The starting design was an antibody Fv modelled against an HTH asnC-type domain-containing protein from Cerasibacillus.

Target sequence: MACVNDTQLSGTDKKILAVIKNKALSTEKIAEEVGLPLFKVRSRLRELKSNGYIIEKDSLYQVNPTVNEE

Starting design: VH: DVKLVESGGGLVKLGGSLKLSCAASGFTFSKSIMSWVRQTPEKRLELVATIDNSGDEAYHPDTMKGRFTISRDNAKNTLYLQMSSLKSEDTALYYCARTPPGYSWAFDYWGQGTTLTVSS VL: DVVMTQTPLSLPVSLGDPASISCRSSQSLLTSEGNTYLHWYLQKPGQSPKLLIYKVSNRFSGVPDKFSGSGSGTDFTLKISRVEAEDQGVYFCSQHLEEPITFGGGTKLEIK

Predicted structure:
């Protein structure tokens, strides 16, 4: 994860991106590793996906490959 | 045994401020997600705030944002709720509760609660 | 917000009889991983709420097996096989899937 604009990201967003930096994880696993409740992590994942920072494939989330090239 | 004891409630005027505390014992407080939940006089339950184990990340529902701030002091095993700009609808019994992933983020243990009454 | 609707609001039951409480959500609580984040709490008279059932059907530690939860999607049921005096109180369902988490309005169970 080399090309994310940190000025637009919350602390929770940065933790999520760090957790999935080199792997794809389910929402529940991300919530466990970030240390926040599922409902909050689901909300942030929807925003991160909507803004193009992450993609969802087969119910797993990963950093958007095109963002890594920035 | 898990024990949560809230304190700091009382009678406060409209627009006033109050800080609630919750003393925790019987578990590793610094590793636990914690929440404030309130029960209105009509007996309805509402989430007020949630905070991660370190205190770095907090969540407040939109109706509470800007008026209520959850915080914690892990060295003192204490959870806090700073409330300001109090409205009559904030009158309630305020509980602190644990929110563990192991029970699917359900509120597995609750304190006895502390009462806030907001008067004109 | 996800609206949680409980019925009945008041449930008088004869000692030893079964009881059934319904909870309905305004949207599905099922995740793509196959989990359903619907929980039940019991608040006995004069006490704080206590966790009874988590994730639809899992009894919390120390909860007797006379309590059982079931349901899927949007419709959920809590059953008590034989009601005793210590089962009196207000039962709440709650969804912990979507922000903000929400509770049902409660069902007051009383021995008549």
């Amino acid at each position: 994860m080399a090309c994310v604009n940190d000025t637009q990201l919350s602390g929770t967003d940065k933790k999520i991106l760090a957790v999935i930096k080199n792997k794809a994880l389910s929402t529940e696993k991300i919530a466990e590793e970030v240390g926040l409740p599922l409902f909050k992590v689901r909300s942030r994942l929807r925003e991160l996906k909507s803004n193009g920072y992450i993609i969802e494939k087969d119910s797993l989330y990963q950093v958007n490959p095109t963002v890594n090239e920035e | 045994d898990v024990k949560l004891v809230e304190s700091g409630g009382g009678l406060v005027k409209l627009g006033g401020s109050l800080k609630l505390s919750c003393a925790a014992s019987g578990f590793t407080f610094s590793k636990s997600i914690m929440s404030w939940v309130r029960q209105t006089p009509e007996k309805r339950l509402e989430l007020v705030a949630t905070i991660d184990n370190s205190g770095d990340e907090a969540y407040h529902p939109d109706t509470m944002k800007g008026r209520f701030t959850i915080s914690r002091d892990n060295a003192k095993n204490t959870l806090y709720l700073q409330m300001s700009s109090l409205k009559s609808e904030d009158t309630a019994l305020y509980y602190c509760a644990r929110t563990p992933p192991g029970y699917s983020w359900a509120f597995d243990y609750w304190g006895q609660g502390t009462t806030l009454t907001v008067s004109s | 917000d996800v609206v949680m609707t409980q019925t009945p609001l008041s449930l008088p039951v004869s000692l030893g009889d079964p009881a059934s409480i319904s909870c309905r959500s305004s949207q599905s609580l099922l995740t793509s991983e196959g989990n359903t984040y619907l929980h039940w709490y019991l608040q006995k008279p004069g006490q704080s709420p206590k966790l009874l059932i988590y994730k639809v059907s899992n009894r919390f530690s120390g909860v007797p097996d006379k309590f059982s939860g079931s349901g899927s999607g949007t419709d959920f049921t809590l059953k008590i096989s034989r009601v005793e005096a210590e089962d009196q109180g207000v039962y709440f369902c709650s969804q912990h899937l979507e922000e903000p988490i929400t509770f049902g309005g409660g069902t007051k169970l009383e021995i008549k």

Computation, rather than experiment, supplied every structure and binding outcome described here. Binder residues carry H: or L: for the heavy or light chain, target residues have no prefix, and numbering is sequential along each chain rather than by an antibody scheme.

The heavy chain covered the target's Leu36–Pro37 loop and reached Thr12 and Lys15, with H:Trp105 lying against Ala31, Glu32, Pro37 and Leu38. CDR-L1 met Glu28, while CDR-L3 bound Phe39, Arg42, Ser43 and Arg46. Each mutant was built on and compared with the template, the best design up to that point.

## Mutant 1: L:Glu98

With aspartate in place of L:Glu98, the predicted effect was, in a word, neutral, and the template stayed. The shorter CDR-L3 side chain kept both salt bridges to the helical Arg42 and Arg46, suggesting that charge mattered more than reach.

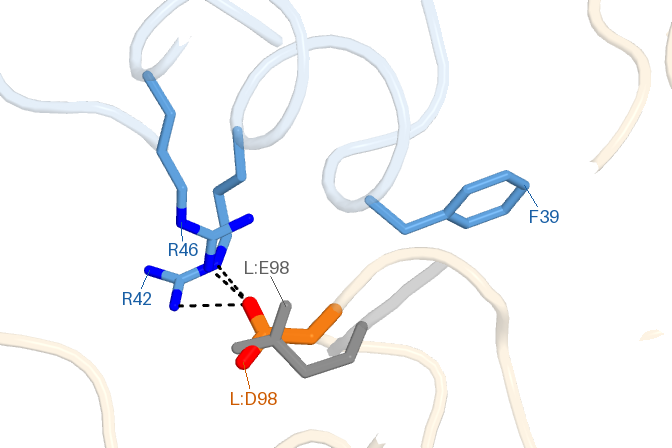
Aspartate (orange) in place of L:Glu98 (gray), with target Phe39, Arg42 and Arg46 (blue). Dashes in these pictures mark polar contacts in a single prediction; a bond that most other predictions lack is treated as absent in the text.

## Mutant 2: L:Glu33

Tyrosine in place of L:Glu33 was flagged for lower predicted affinity and dropped. The CDR-L1 glutamate had rested against Ser26 and Glu28, despite sharing the latter's charge. The mutant could not be placed reliably, so the cause remained unclear.

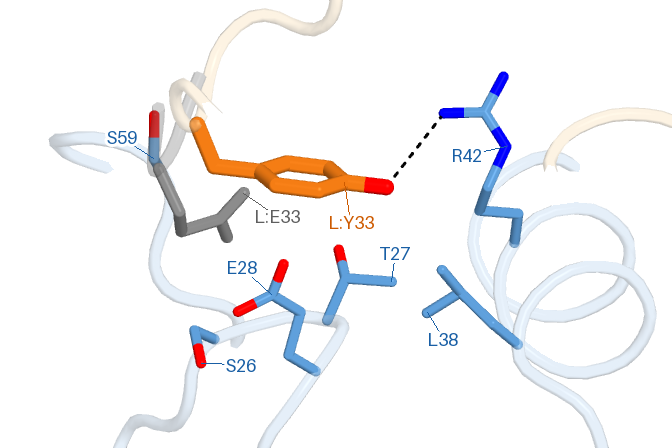
Tyrosine in place of L:Glu33, near Ser26, Thr27 and Glu28.

## Mutant 3: L:Glu99

Predicted engagement of the target waned with valine in place of L:Glu99, and the swap was discarded. Glutamate had contacted Phe39 and hydrogen-bonded to Ser43. No dependable complex emerged, though a branched side chain may have suited this CDR-L3 position poorly.

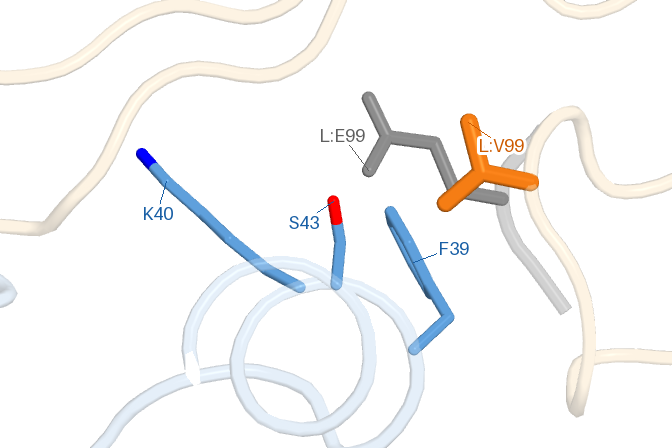
Valine in place of L:Glu99, near Phe39, Lys40 and Ser43.

## Mutant 4: H:Glu57 and L:Tyr37

Through valine in place of H:Glu57 and arginine in place of L:Tyr37, predicted affinity fell sharply, and neither was kept. The original residues had hydrogen-bonded to Thr12 and Glu28, respectively. The mutant's binding mode was uncertain, and the two effects could not be separated.

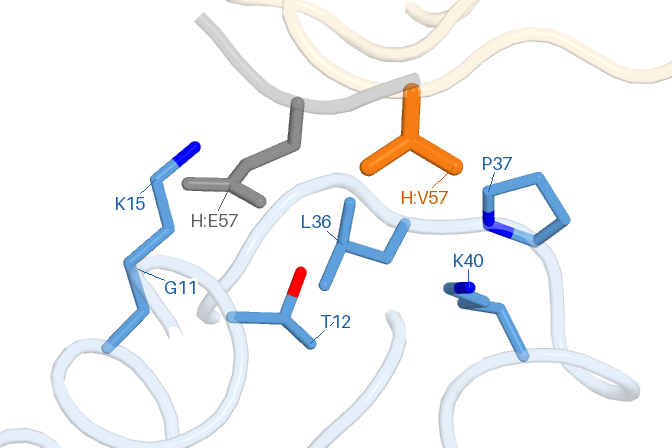
Valine in place of H:Glu57, near Gly11, Thr12 and Lys15.

## Mutant 5: H:Trp105

The mutant with leucine in place of H:Trp105 was predicted to bind about as well as the template, which stayed. Of this CDR-H3 position's four partners, only Leu38 remained. New contacts from H:Asp56 to Lys15 and H:Pro101 to Glu32 may have compensated.

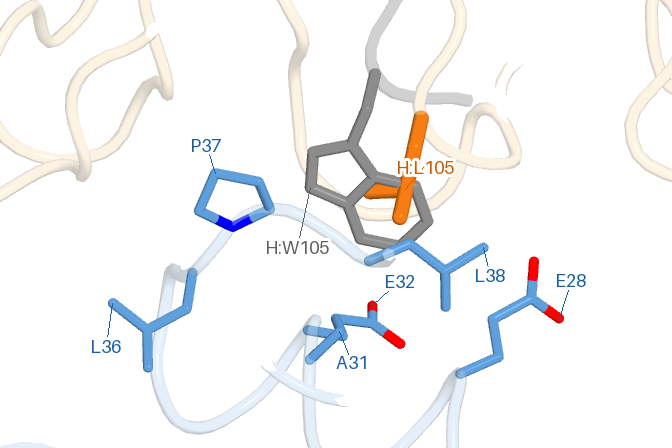
Leucine in place of H:Trp105, near Ala31, Glu32, Pro37 and Leu38.

## Mutant 6: H:Trp105

For phenylalanine in place of H:Trp105, the prediction was better, and this became the template. The smaller ring kept Ala31, Glu32 and Leu38 and exchanged Pro37 for Glu28, which also gained a hydrogen bond from H:Ser104. Phenylalanine plausibly fitted between the helices better than tryptophan while covering more than leucine, although L:Glu98 lost its bridge to Arg46.

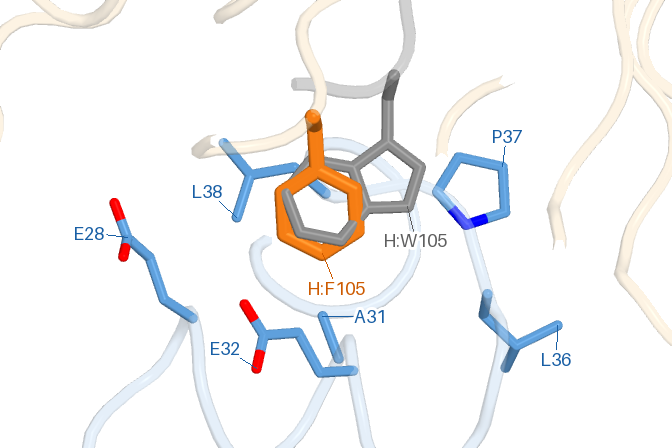
Phenylalanine in place of H:Trp105, near Glu28, Ala31, Glu32 and Leu38.

## Mutant 7: H:Ile33 and L:Glu99

Valine in place of H:Ile33, with glycine in place of L:Glu99, registered higher predicted affinity, and both were carried forward. In CDR-H1, valine held Leu36 and Pro37 but released Gly35. Glycine only grazed Phe39, against which L:Ile101 now packed. L:Glu98 regained Arg46, and L:Ser32 hydrogen-bonded to Glu56. Trimming may have let the loops settle, but neither swap could be credited alone.

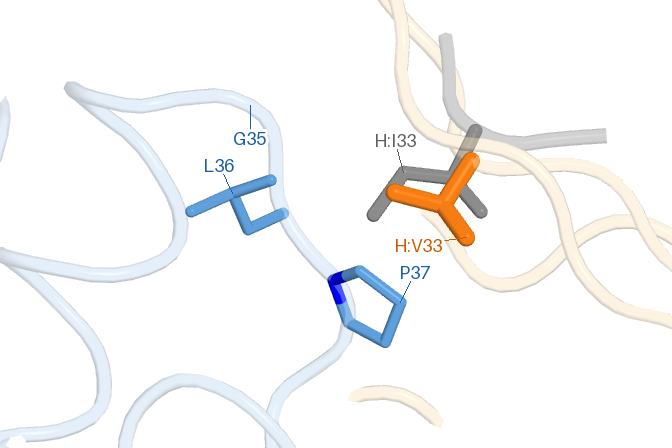
Valine in place of H:Ile33, near Gly35, Leu36 and Pro37.

## Mutant 8: H:Ala58

Modelled engagement persisted essentially unchanged with proline in place of H:Ala58, which was not adopted. The CDR-H2 alanine had no lasting target contact, and proline merely brushed Lys40. Neighbouring H:Glu57 gained a salt bridge to Lys40, without evident net benefit.

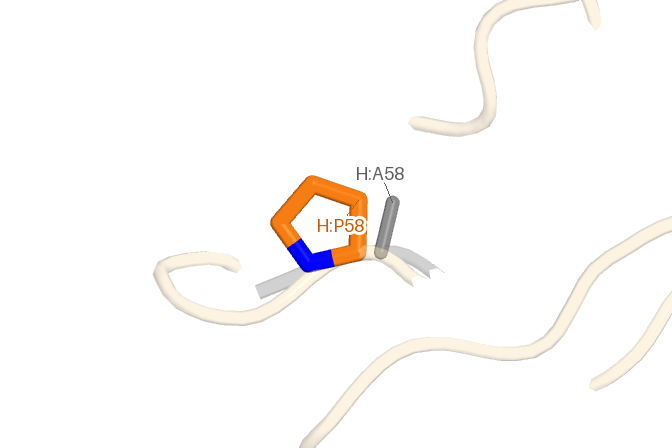
Proline in place of H:Ala58, with no target residue close enough to draw.

## Mutant 9: H:Val33 and L:Leu97

With alanine in place of H:Val33 and phenylalanine in place of L:Leu97, expected affinity dropped steeply, and the pair was rejected. Alanine kept Pro37 but lost Leu36, while phenylalanine preserved leucine's packing and backbone hydrogen bond with Arg42. H:Phe105 also lost Glu28. Thinner hydrophobic cover or a bulkier CDR-L3 could have been responsible.

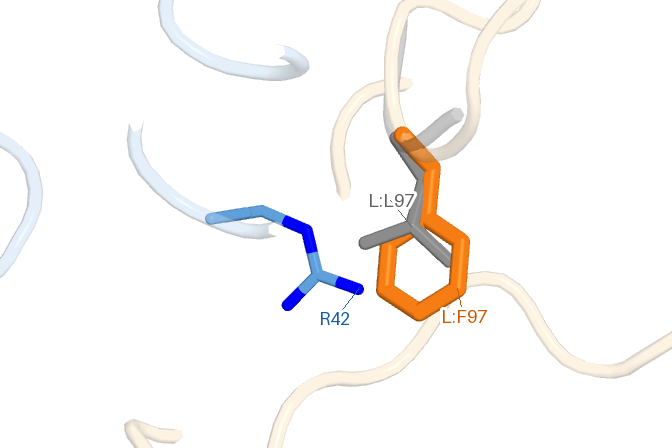
Phenylalanine in place of L:Leu97, beside Arg42.

## Mutant 10: H:Asp52 and L:His96

The mutant with methionine in place of both H:Asp52 and L:His96 was predicted to bind far worse and was set aside. H:Met52 added Pro37 to the existing Leu36 contact, while L:Met96, like histidine, hardly reached Leu38 and Phe39. H:Thr50 lost Pro37, and H:Asn53 lost its backbone hydrogen bond with Gly35. CDR-H2 may have been crowded off the target loop, though neither swap was tested singly.

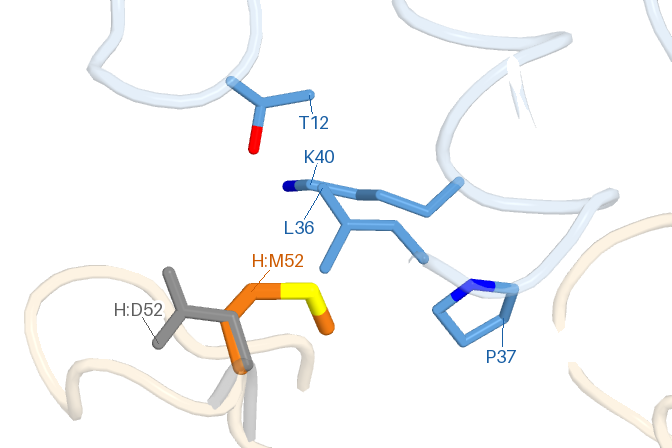
Methionine in place of H:Asp52, near Leu36 and Pro37, with the old binder laid onto the new pose.

## Mutant 11: L:Tyr37

Arginine in place of L:Tyr37 gave a far worse prediction and was not kept. Tyrosine had hydrogen-bonded to Glu28 and packed against it and Leu38. Arginine might have paired with Glu28, yet no credible pose resulted, suggesting that charge could not replace the ring. This swap might also have sufficed to impair mutant 4.

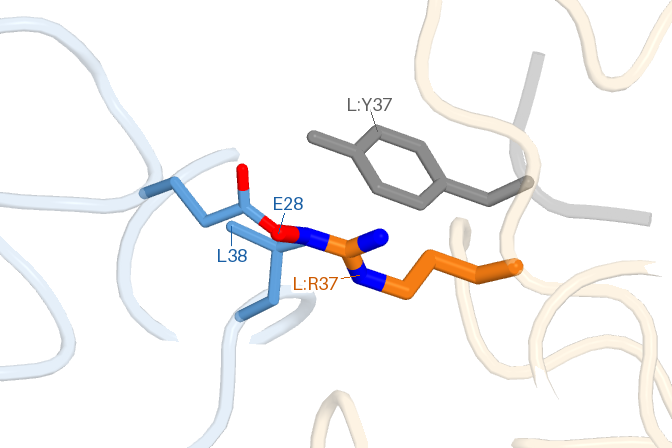
Arginine in place of L:Tyr37, near Glu28 and Leu38.

## Mutant 12: L:Glu98

Tryptophan in place of L:Glu98 was marked far down in predicted affinity and discarded. The bridges to Arg42 and Arg46 vanished, and the indole only skimmed Phe39 and Arg42. L:Leu97 also lost its backbone hydrogen bond. Given the tolerance of aspartate, this arginine pair appeared to need a compact, acidic partner.

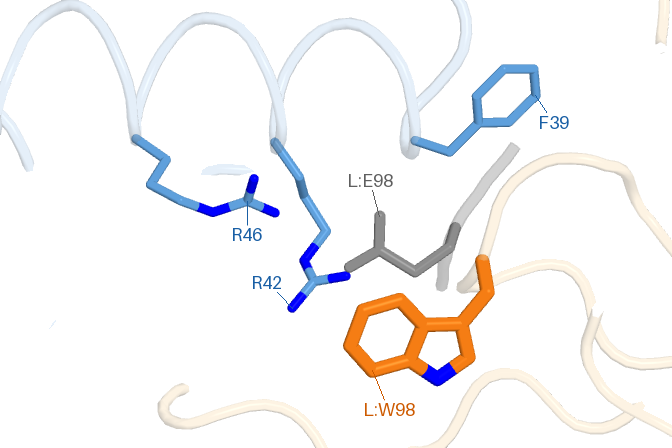
Tryptophan in place of L:Glu98, near Phe39, Arg42 and Arg46.

## Mutant 13: L:Tyr37

Computed engagement weakened with asparagine in place of L:Tyr37, so tyrosine stayed. Asparagine still touched Leu38 but lost both the packing and the hydrogen bond with Glu28. Tyrosine apparently combined reach, a flat surface and a donor group as neither replacement could.

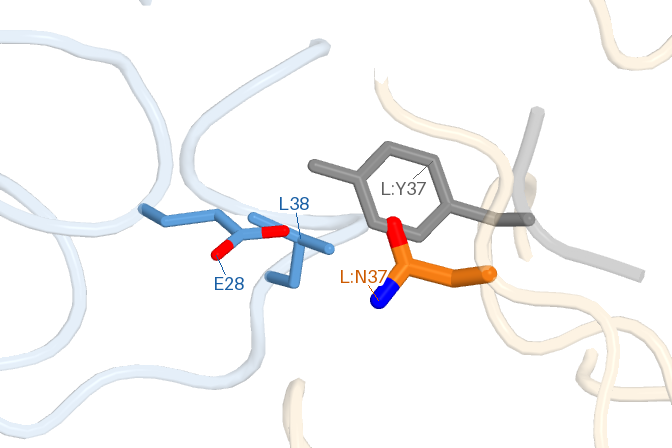
Asparagine in place of L:Tyr37, near Glu28 and Leu38.

## Mutant 14: H:Tyr59 and H:Ser104

Through alanine in place of H:Tyr59 and glutamine in place of H:Ser104, predicted affinity fell heavily, and neither was retained. Tyrosine had spanned Pro37, Phe39 and Lys40, whereas alanine reached only Phe39. Glutamine lost serine's marginal contacts with Glu28 and Leu38. Removing the ring was a plausible cause, but was not isolated.

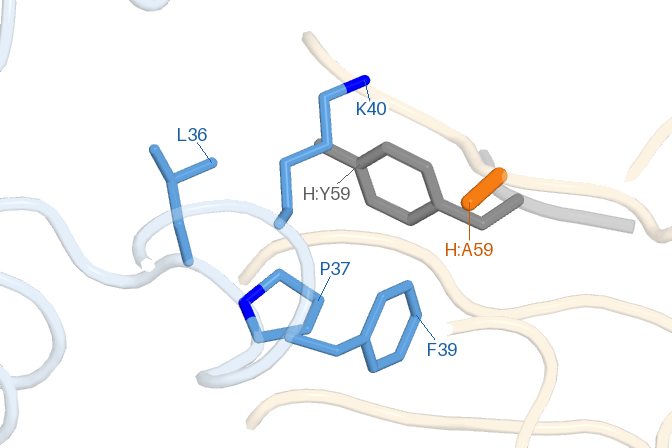
Alanine in place of H:Tyr59, near Pro37, Phe39 and Lys40.

## Mutant 15: H:Asp52 and H:Glu57

The mutant with serine in place of H:Asp52 and aspartate in place of H:Glu57 was predicted to bind better and became the template. Serine kept the Leu36 contact. H:Asp57 preserved the hydrogen bond to Thr12 and added Leu36 packing and a salt bridge to Lys40. The shorter acid seemed well placed, although the swaps shared the result.

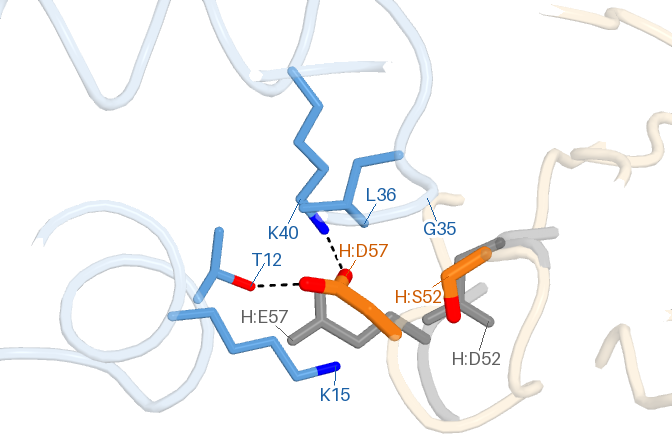
Serine in place of H:Asp52 and aspartate in place of H:Glu57, near Thr12, Leu36 and Lys40.

## Mutant 16: H:Ala106

The computed verdict on serine in place of H:Ala106 was better, and it was carried forward. Neither residue made a persistent target contact from this CDR-H3 position, and H:Ser52 lost Leu36. The contacts did not explain the gain.

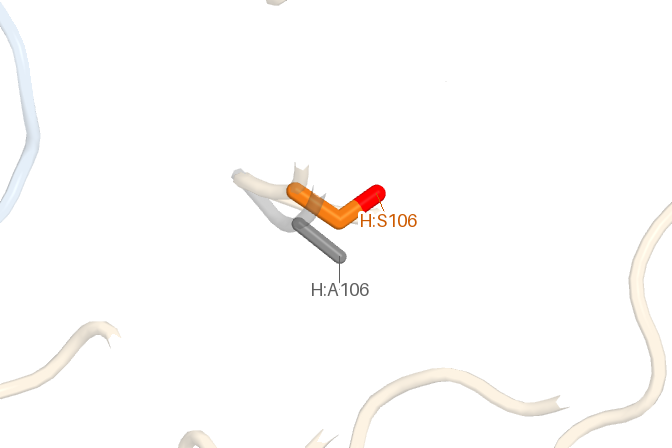
Serine in place of H:Ala106, with no target residue close enough to draw.

## Mutant 17: H:Phe105

Tyrosine in place of H:Phe105 registered flat predicted affinity, leaving the template unchanged. The ring still lay against Glu28 and Leu38, and tyrosine added a hydrogen bond to the Glu28 backbone. The cost of stripping water from the hydroxyl may have offset that bond.

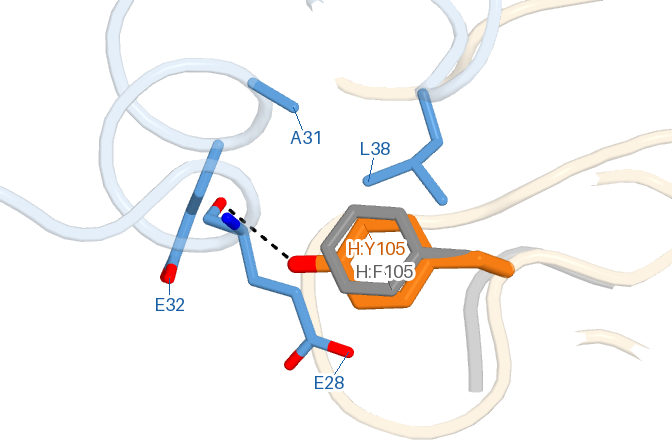
Tyrosine in place of H:Phe105, near Glu28 and Leu38.

## Mutant 18: H:Asp57

Predicted engagement waned with glutamate in place of H:Asp57, and the reversion was rejected. Glutamate kept Thr12 and Leu36 and added a hydrogen bond to the Thr12 backbone, but lost the Lys40 bridge. H:Ser54 also lost its bond to Lys15. This single swap supported a role for aspartate in mutant 15, probably through better positioning of its charge and loop.

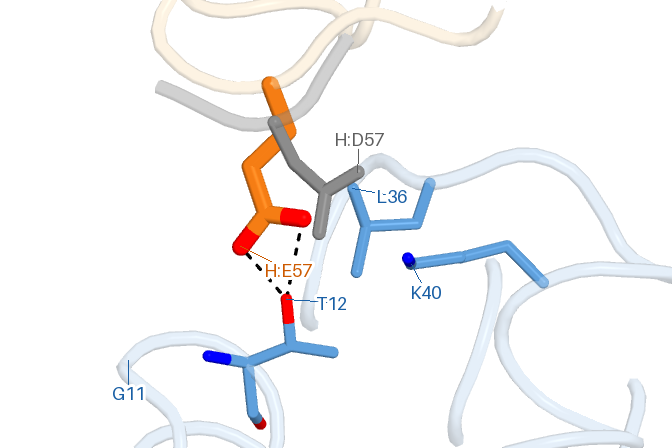
Glutamate in place of H:Asp57, near Thr12, Leu36 and Lys40.

## The final design and the target's preferences

Mutant 16 was the best overall, with a confidently modelled interface and far better predicted binding than the start. It carried H:Val33, H:Ser52, H:Asp57, H:Phe105, H:Ser106 and L:Gly99.

Final design: VH: DVKLVESGGGLVKLGGSLKLSCAASGFTFSKSVMSWVRQTPEKRLELVATISNSGDDAYHPDTMKGRFTISRDNAKNTLYLQMSSLKSEDTALYYCARTPPGYSFSFDYWGQGTTLTVSS VL: DVVMTQTPLSLPVSLGDPASISCRSSQSLLTSEGNTYLHWYLQKPGQSPKLLIYKVSNRFSGVPDKFSGSGSGTDFTLKISRVEAEDQGVYFCSQHLEGPITFGGGTKLEIK

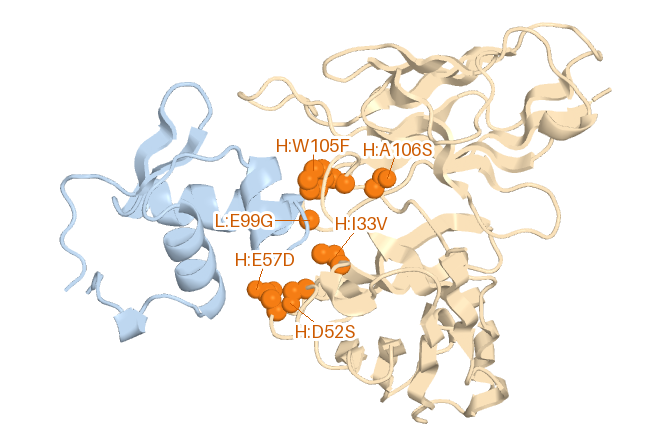
The final complex, with the target pale blue, the binder pale orange and side chains that differ from the start as orange spheres.

The predictions favored acids facing the target's basic residues: glutamate or aspartate at L:98 for Arg42 and Arg46, and aspartate at H:57 for Lys40 and Thr12. Around Glu28 and Leu38, they favored tyrosine at L:37 and phenylalanine or tyrosine at H:105. Serine was preferred at H:106, for unexplained reasons.

Paired swaps gave weaker support for valine at H:33 over Leu36 and Pro37, tyrosine at H:59 against Phe39, serine at H:52 and glycine at L:99. The final model also paired H:Asp56 with Lys15 and H:Asn53 with the Gly35 backbone, though neither was varied.

The predictions disfavored replacing the L:98 acid with tryptophan, giving up the L:37 ring, and placing tyrosine at L:33 or valine at L:99. Overall, they favored well-placed charges and moderately sized rings over added bulk.